Residue replacements in a minibinder against GDP-mannose pyrophosphatase

The target is GDP-mannose pyrophosphatase from Myxococcota.

Target sequence: MSQTLFEGPIFRVERFEIELPNGKTVVRDAVRHPGAVVILPLLDDGRILLIRNFREVVRKWLHEIPAGTLEPGEHPDDAAPRELEEETGHRAERLAKLTEFLATPGMCDERMYAYLAEGLEPTAQNLDEGECIDVVPTPLDEALEMVRDGRIEDAKTIATLLYYDRFVRERR

Starting binder sequence: GLSPKERRKEEALALLQRIQDSLKAQGKKLGPGPDGADVANAAIILIFNGQFSDEETEEALAVLREKAERVEREQ

The predicted pose of the binder on its target:
């Protein structure tokens, strides 16, 4: 059985009862989230479009790749080009799914759908009210160094960059 | 007895109920603007408070108290 504890404009918080694999029944609180896309925008010259995004929860500017929440009923394949253009002012000629992963399953059911975007052409940013995002084209190897030395702290960005570098980049 | 963090969580749940009841009585919902985002962030901080400091949870609780008072005045 479940009970909504909070209904927000984007997510809800739910209290639910669940039987564990060991047979015990427990009560848990979880955030229910529609899911999100994260996009690695790769320029033809080998730079990526990093963004600086102000994150209110931690009260600091983070280095990230573009990402955004799915709209109701929206497929990730449709959300990825939309969010890329809205946040970076770029449209991609080619968009391919890289992988997917859970963001923080101990608390939230948010699933992240990661994409590679190539053939980038400038358009115009269209940020939501309250978004503070700067676009910072950055060489891929510099971004990877920022992961190594801790300048990139954002988990979805780290995961997507390392996945691309380890499993995709060398096969291209 | 409840720990300080458990007590703040219980207060937060009561405040969230008051906010949502008052908005419902007015035919309203939390909006997507900054005010609604502040309430949503505070809810996360207080419900999942094992990951946040006492200062962060007290600040979040103040957000909920102020919102509850405001929506009830508007009712």
């Amino acid at each position: 059985m479940s009970q909504t504890l909070f209904e927000g404009p984007i997510f809800r918080v739910e209290r639910f009862e669940i039987e564990l694999p060991n047979g015990k029944t427990v009560v848990r609180d979880a955030v229910r989230h529609p899911g999100a896309v994260v996009i690695l925008p790769l320029l033809d010259d080998g730079r990526i479009l990093l963004i600086r995004n102000f994150r209110e929860v931690v009260r600091k500017w983070l280095h990230e790749i573009p990402a955004g929440t799915l709209e109701p009923g929206e497929h990730p394949d449709d959300a990825a080009p939309r969010e890329l253009e809205e946040e970076t002012g770029h449209r991609a000629e080619r968009l391919a799914k890289l992988t997917e992963f859970l963001a923080t399953p101990g608390m939230c059911d948010e699933r992240m759908y990661a994409y590679l975007a190539e053939g980038l052409e400038p358009t115009a940013q269209n940020l939501d009210e309250g978004e503070c995002i700067d676009v910072v084209p950055t060489p891929l190897d510099e971004a990877l160094e920022m992961v190594r030395d801790g300048r990139i702290e954002d988990a979805k960005t780290i995961a997507t960059l390392l996945y691309y570098d380890r499993f995709v980049r060398e096969r291209r | 007895g409840l720990s300080p963090k458990e007590r703040r969580k219980e207060e937060a749940l009561a405040l969230l109920q008051r906010i949502q009841d008052s908005l419902k009585a007015q035919g309203k919902k939390l909006g997507p603007g900054p005010d609604g985002a502040d309430v949503a962030n505070a809810a996360i901080i207080l419900i999942f408070n094992g990951q946040f400091s006492d200062e962060e949870t007290e600040e979040a609780l103040a957000v909920l108290r102020e919102k509850a008072e405001r929506v009830e005045r508007e009712q």

All structures and effects on binding here are computed, not measured, and reflect how a structure prediction model judges the interface.

1. With the starting binder as the reference, what follows from changing leucine 13 to phenylalanine and alanine 43 to leucine? Result: Predicted affinity decreases. In the reference, Leu13 in helix 1 rests on target Leu5, and Ala43 in helix 2 on target Phe6. The candidate cannot be placed reliably, but both replacements add bulk, so crowding is a plausible cause.

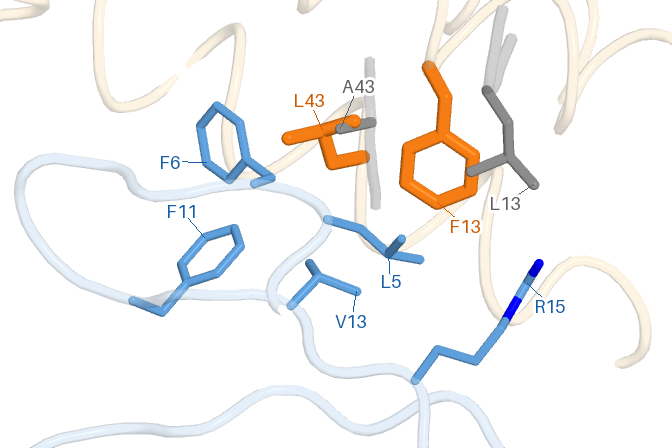
Leucine 13 to phenylalanine and alanine 43 to leucine, with old side chains gray, new ones orange, and target residues, including Leu5 and Phe6, blue. Only one of the repeated predictions is pictured each time, with dashes for its possible hydrogen bonds; only those that persist from model to model count as bonds in the text.

2. How does the binder respond to leucine 13 to isoleucine with glutamate 59 to arginine? Result: It loses predicted affinity. Binder Glu59, in helix 3, forms a salt bridge with target Arg59, so a second arginine could turn attraction into repulsion. Isoleucine may also fit target Leu5 less well, although the new contacts are uncertain.

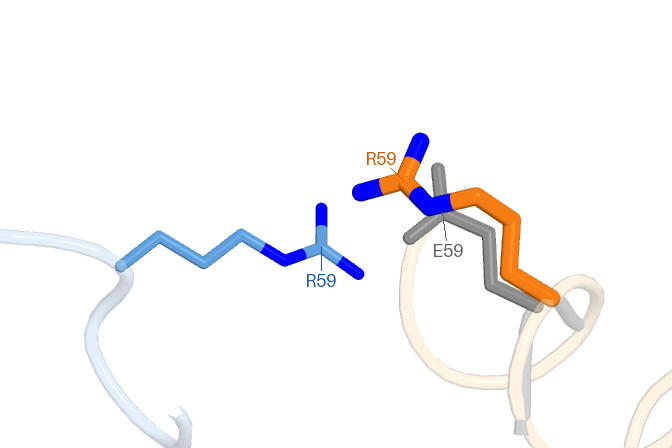
Glutamate 59 to arginine beside target Arg59, with the candidate overlaid on the reference pose.

3. What is the effect of glutamine 20 to leucine and glutamine 51 to leucine? Result: A decrease in affinity is predicted. Binder Gln20, in helix 1, lies against target Phe6 and hydrogen bonds to the target backbone at Leu5 and Glu7, while the binder's loop residue Gln51 only grazes target Met107. No dependable pose emerges, but a leucine side chain cannot make those hydrogen bonds, which may explain the loss.

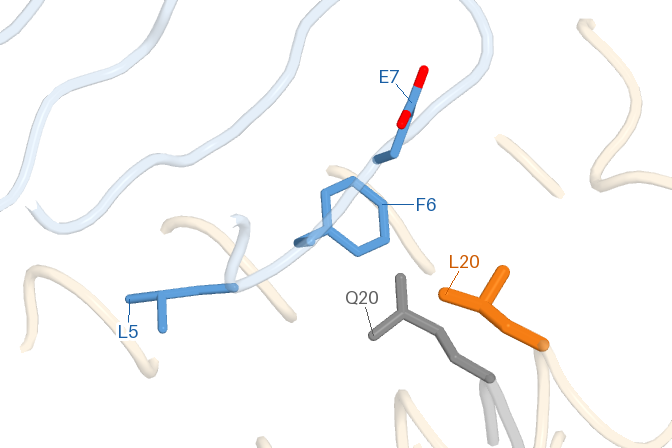
Glutamine 20 to leucine, with target Leu5, Phe6 and Glu7.

4. What happens when the binder's first loop takes leucine 30 to isoleucine and glycine 31 to serine? Result: Predicted affinity increases, and this candidate becomes the reference. Ile30 keeps the contact with target Phe6 and adds target Pro9, which Ser31, like the glycine, only brushes. Binder Pro32 also gains target Pro9, and binder Ile47 gains target Leu5. Broader nonpolar packing probably helps, though neither replacement can be credited alone.

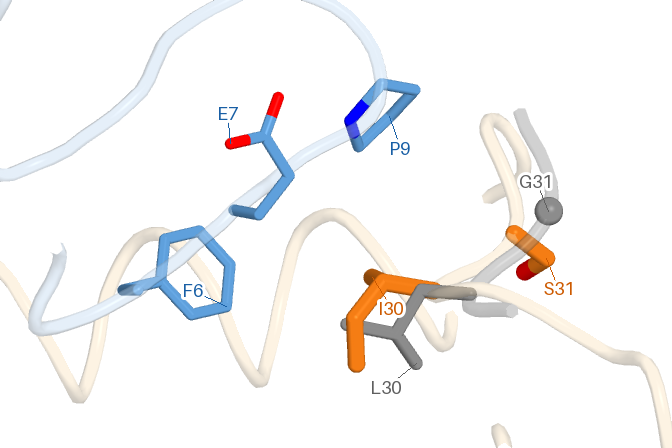
Leucine 30 to isoleucine and glycine 31 to serine, with target Phe6, Glu7 and Pro9.

5. How does a candidate with leucine 46 to valine and glutamate 59 to glutamine fare? Result: Its predicted affinity decreases sharply. Neither Leu46, in helix 2, nor Glu59 touches the target consistently in the current reference, and the candidate's placement is uncertain. The contacts do not explain this loss.

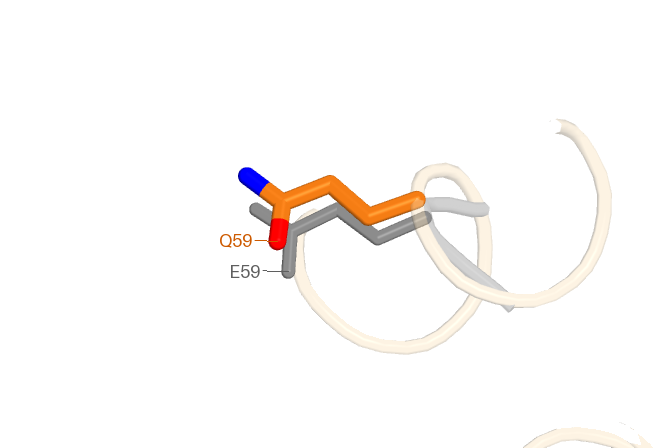
Glutamate 59 to glutamine overlaid on the reference pose, with no target residue near enough to draw.

6. What comes of isoleucine 47 to leucine with phenylalanine 48 to histidine? Result: There is a large decrease in predicted affinity. Ile47, in binder helix 2, meets target Leu5, Val13 and Asp29, and Phe48, in the following loop, covers target Val13, Asp29, Ala30, Val31 and Met107. The new contacts are unresolved, but the smaller, more polar histidine probably suits this largely nonpolar patch poorly.

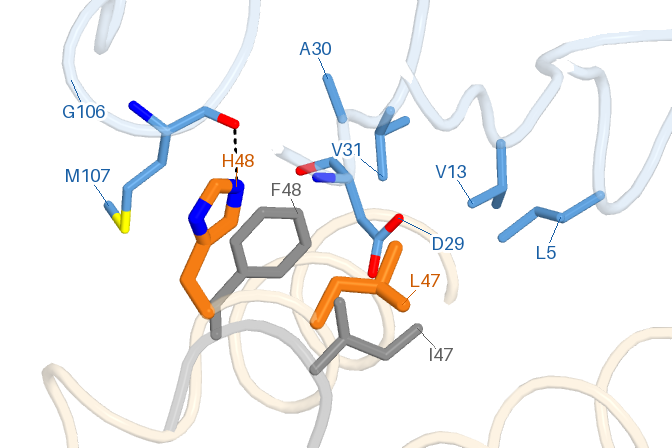
Isoleucine 47 to leucine and phenylalanine 48 to histidine, near target Leu5, Val13, Asp29 and Met107.

7. What do serine 31 to isoleucine and isoleucine 47 to valine do? Result: Together they greatly decrease predicted affinity, and no trustworthy pose remains. Valine is one carbon smaller and may fall short of the target's Leu5, Val13 and Asp29. Alternatively, isoleucine may crowd the binder loop where serine only skims target Pro9.

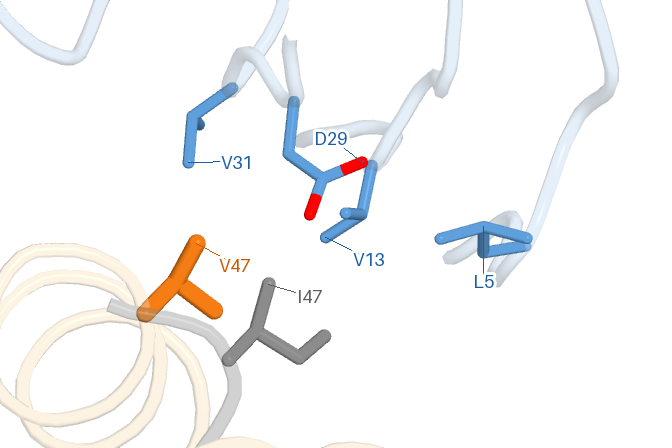
Isoleucine 47 to valine, with target Leu5, Val13, Asp29 and Val31.

8. How do leucine 16 to lysine and phenylalanine 48 to lysine affect the binder? Result: Predicted affinity decreases steeply. Binder Leu16, in helix 1, sits against target Phe6, and binder Phe48 against the patch around target Val31. Burying charge at either site is likely to be costly, though neither lysine can be located with confidence.

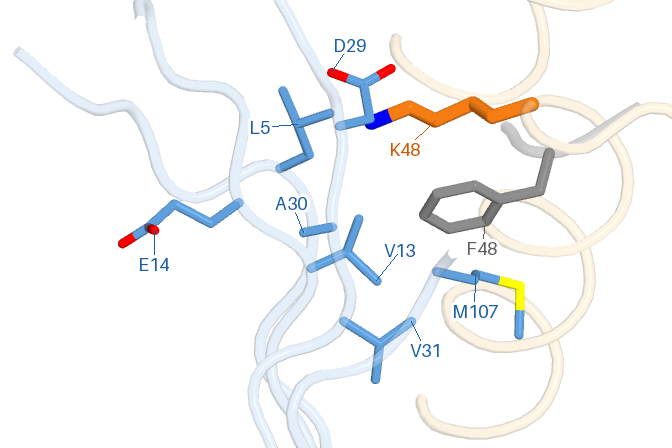
Phenylalanine 48 to lysine overlaid on the reference pose, near target Val13, Asp29, Val31 and Met107.

9. What if the replacements are leucine 16 to alanine and phenylalanine 48 to methionine? Result: Predicted affinity again decreases greatly, with no reliable pose. Both side chains stay nonpolar, which suggests that size and shape also matter. Alanine may not reach target Phe6, and methionine lacks the flat ring that covers target Val31 and Met107.

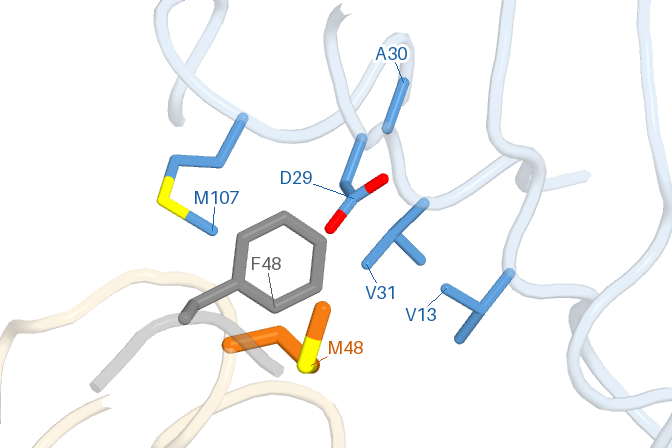
Phenylalanine 48 to methionine, with target Val13, Asp29, Ala30, Val31 and Met107.

10. Where does leucine 16 to glycine with glutamine 20 to histidine lead? Result: The predicted decrease in affinity is large. Both original residues touch target Phe6, and the new arrangement is uncertain. Glycine removes a side chain and may loosen helix 1, while histidine may not reproduce glutamine's hydrogen bonds to the target backbone.

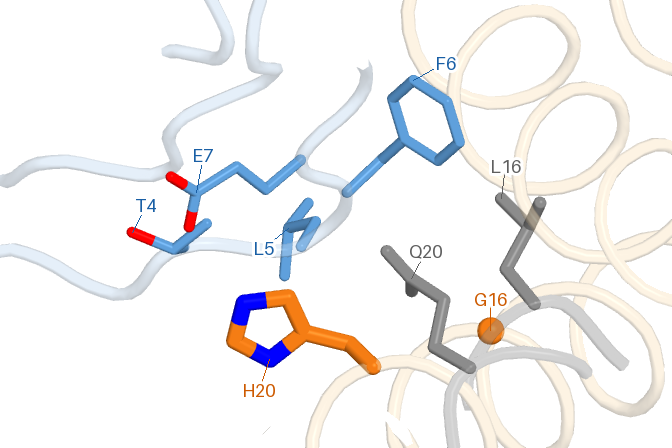
Leucine 16 to glycine and glutamine 20 to histidine, near target Leu5, Phe6 and Glu7.

11. How does isoleucine 44 to valine with phenylalanine 48 to methionine compare with the reference? Result: Predicted affinity decreases. Binder Ile44, in helix 2, leans on target Phe11, and valine offers less surface. Contacts cannot be assigned for this candidate, but losing the binder's Phe48 ring is again a possible cause.

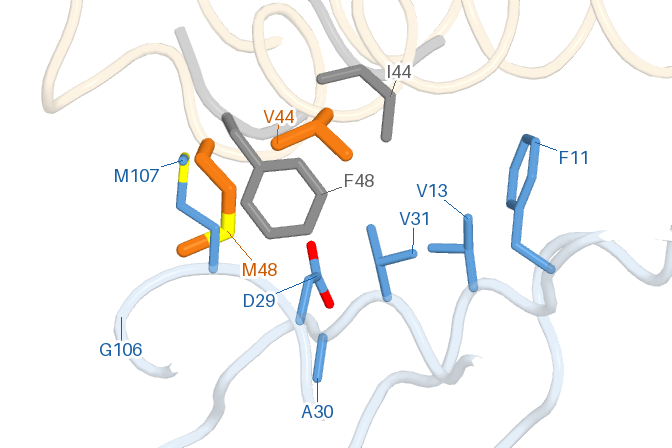
Isoleucine 44 to valine and phenylalanine 48 to methionine, near target Phe11, Val31 and Met107.

12. What follows from lysine 9 to arginine with phenylalanine 48 to histidine? Result: Affinity is predicted to decrease markedly. Binder Lys9, in helix 1, forms a salt bridge with target Asp29 close to the like-charged target Arg15. Arginine preserves the charge, so histidine is the likelier cause, although the pose is unsettled and the two effects cannot be separated.

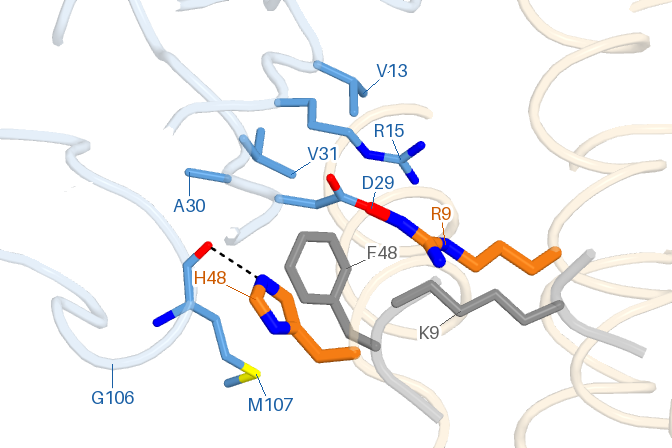
Lysine 9 to arginine and phenylalanine 48 to histidine, near target Arg15, Asp29, Val31 and Met107.

13. What is the effect of alanine 40 to leucine and glutamate 59 to glutamine? Result: Predicted affinity increases greatly, making this candidate the reference. The binder shifts on the target. In helix 2, Ala40 touches target Phe6 and Phe11, whereas Leu40 rests on Phe11 alone. Unlike the glutamate, which lacks a steady partner, Gln59 hydrogen bonds to the backbone of target Glu56 and lies against target Val57 and Arg59. Binder Leu13, Leu16 and Lys29 gain target Val13, Phe11 and Pro9, respectively, while binder Gln20, Ile30 and Pro32 let go of target Leu5, Phe6 and Pro9. The new seating probably underlies the gain. Gln59 also appears in candidate 5, so it may need Leu40, contribute little, or be outweighed there by Val46.

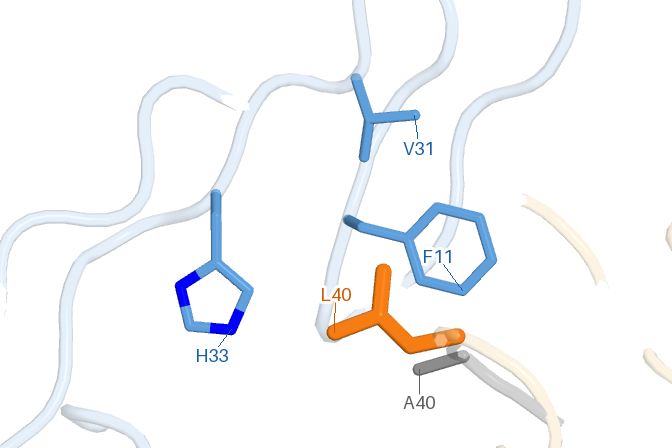
Alanine 40 to leucine, with target Phe11, Val31 and His33 and the previous binder overlaid on the new pose.

14. How does the binder respond to isoleucine 30 to leucine and glycine 50 to glutamate? Result: Predicted affinity decreases sharply. Leu30 keeps target Ile10 but loses target Pro9. Binder Gln59 also loses target Val57, while binder Pro32 gains target Thr69. Position 50 has no lasting target contact before or after, so any harm there is probably indirect, perhaps because its loop needs glycine's flexibility.

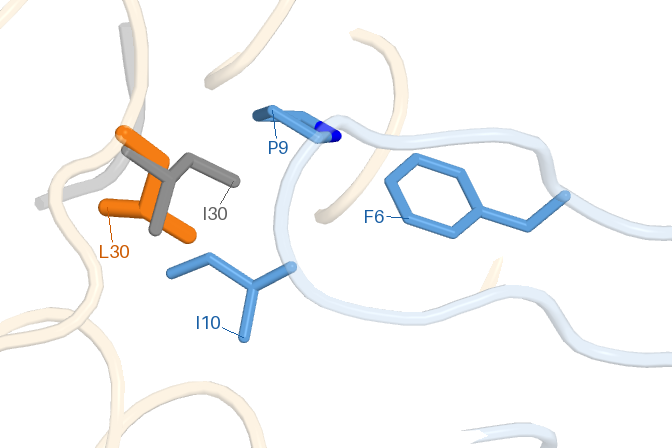
Isoleucine 30 to leucine, with target Phe6, Pro9 and Ile10.

15. What if isoleucine 30 to leucine comes with glutamine 20 to asparagine? Result: Predicted affinity is about the same, and the reference stays. The shorter Asn20 still touches target Phe6 but loses the hydrogen bond to the backbone of target Glu7, and Leu30 again gives up target Pro9. Both lost contacts seem dispensable in this pose, which points to Glu50 as the likelier problem in candidate 14.

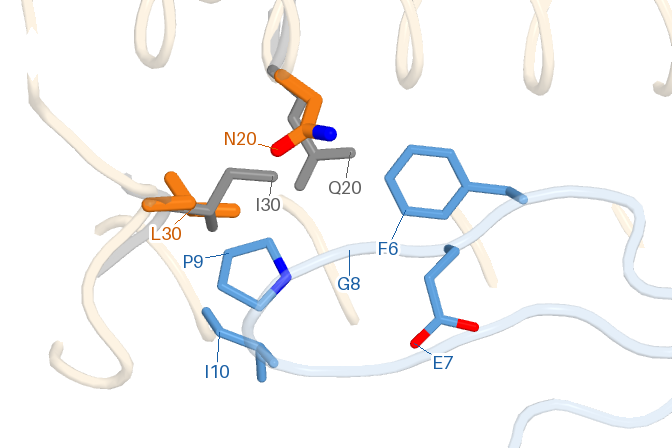
Glutamine 20 to asparagine and isoleucine 30 to leucine, near target Phe6, Glu7, Pro9 and Ile10.

16. What comes of leucine 40 to methionine with glutamate 55 to lysine? Result: Predicted affinity holds roughly steady, and neither replacement is kept. Met40 retains target Phe11 and reaches target Val31 and His33, but Lys55, in helix 3, forfeits the salt bridge to target Arg59. Binder Phe48, Gln59 and Val63 also lose contacts with target Ala30, Glu56 and Val57, respectively. The gains and losses may cancel.

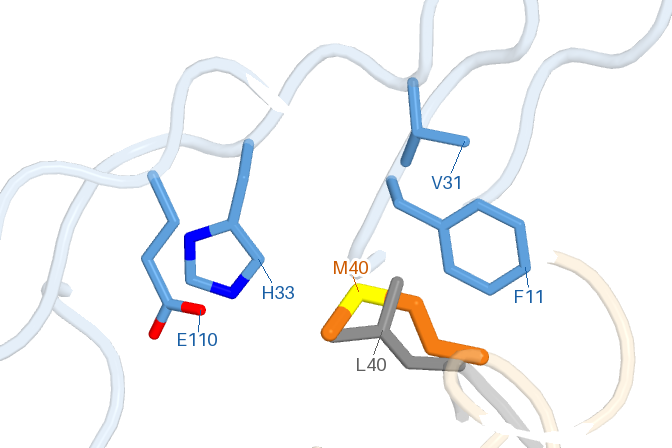
Leucine 40 to methionine, near target Phe11, Val31 and His33.

17. How does a candidate with alanine 43 to glutamate and glutamine 59 to methionine fare? Result: A large decrease in affinity is predicted, and the pose becomes uncertain. Binder Ala43 sits against target Phe11, where a larger, charged group is probably unwelcome. Methionine's side chain also cannot replace glutamine's hydrogen bond to the backbone of target Glu56.

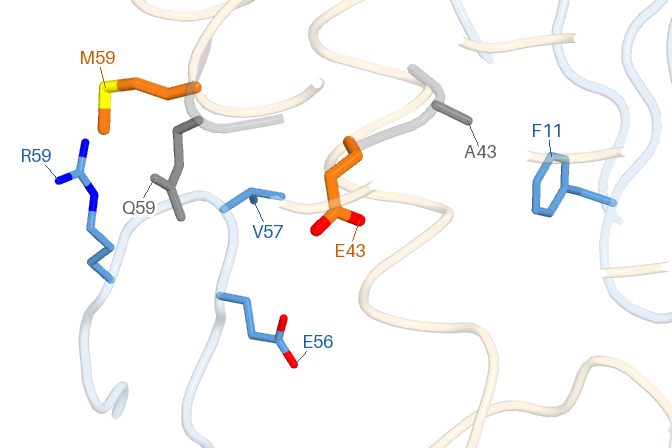
Alanine 43 to glutamate and glutamine 59 to methionine overlaid on the reference pose, with target Phe11, Glu56, Val57 and Arg59.

The best design is candidate 13, whose predicted affinity is far above that of the starting binder. It carries leucine 30 to isoleucine, glycine 31 to serine, alanine 40 to leucine and glutamate 59 to glutamine, and its interface is modelled with confidence.

Final binder sequence: GLSPKERRKEEALALLQRIQDSLKAQGKKISPGPDGADVLNAAIILIFNGQFSDEETEQALAVLREKAERVEREQ

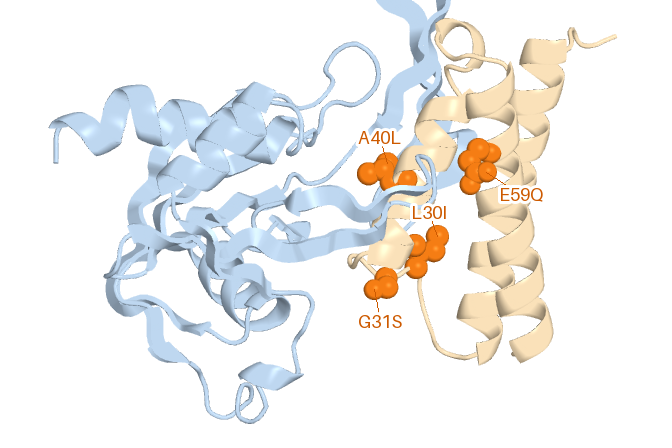
The whole final complex, with the target pale blue, the binder pale orange and side chains that differ from the start as orange spheres.

The predictions favor a binder that covers this target's nonpolar strand surface with well-fitting nonpolar side chains. Binder Leu16, Val39, Leu40 and a small Ala43 surround target Phe11, with methionine apparently tolerated at position 40. Binder Leu13 and Ile47 meet target Val13, binder Ile44 and the aromatic Phe48 meet target Met107, and isoleucine or leucine at binder position 30 lies against target Ile10.

Around this core, the favored design has polar partners: binder Lys9 for target Asp29, binder Glu55 for target Arg59, binder Gln59 for the backbone of target Glu56, and an amide side chain at binder position 20 beside target Phe6.

The predictions disfavor replacing binder Phe48, shrinking or charging position 16, adding bulk or charge at 43, and probably disturbing binder Leu13, Leu46, Ile47 or Gly50. Because the replacements all come in pairs, each single-position preference remains an inference.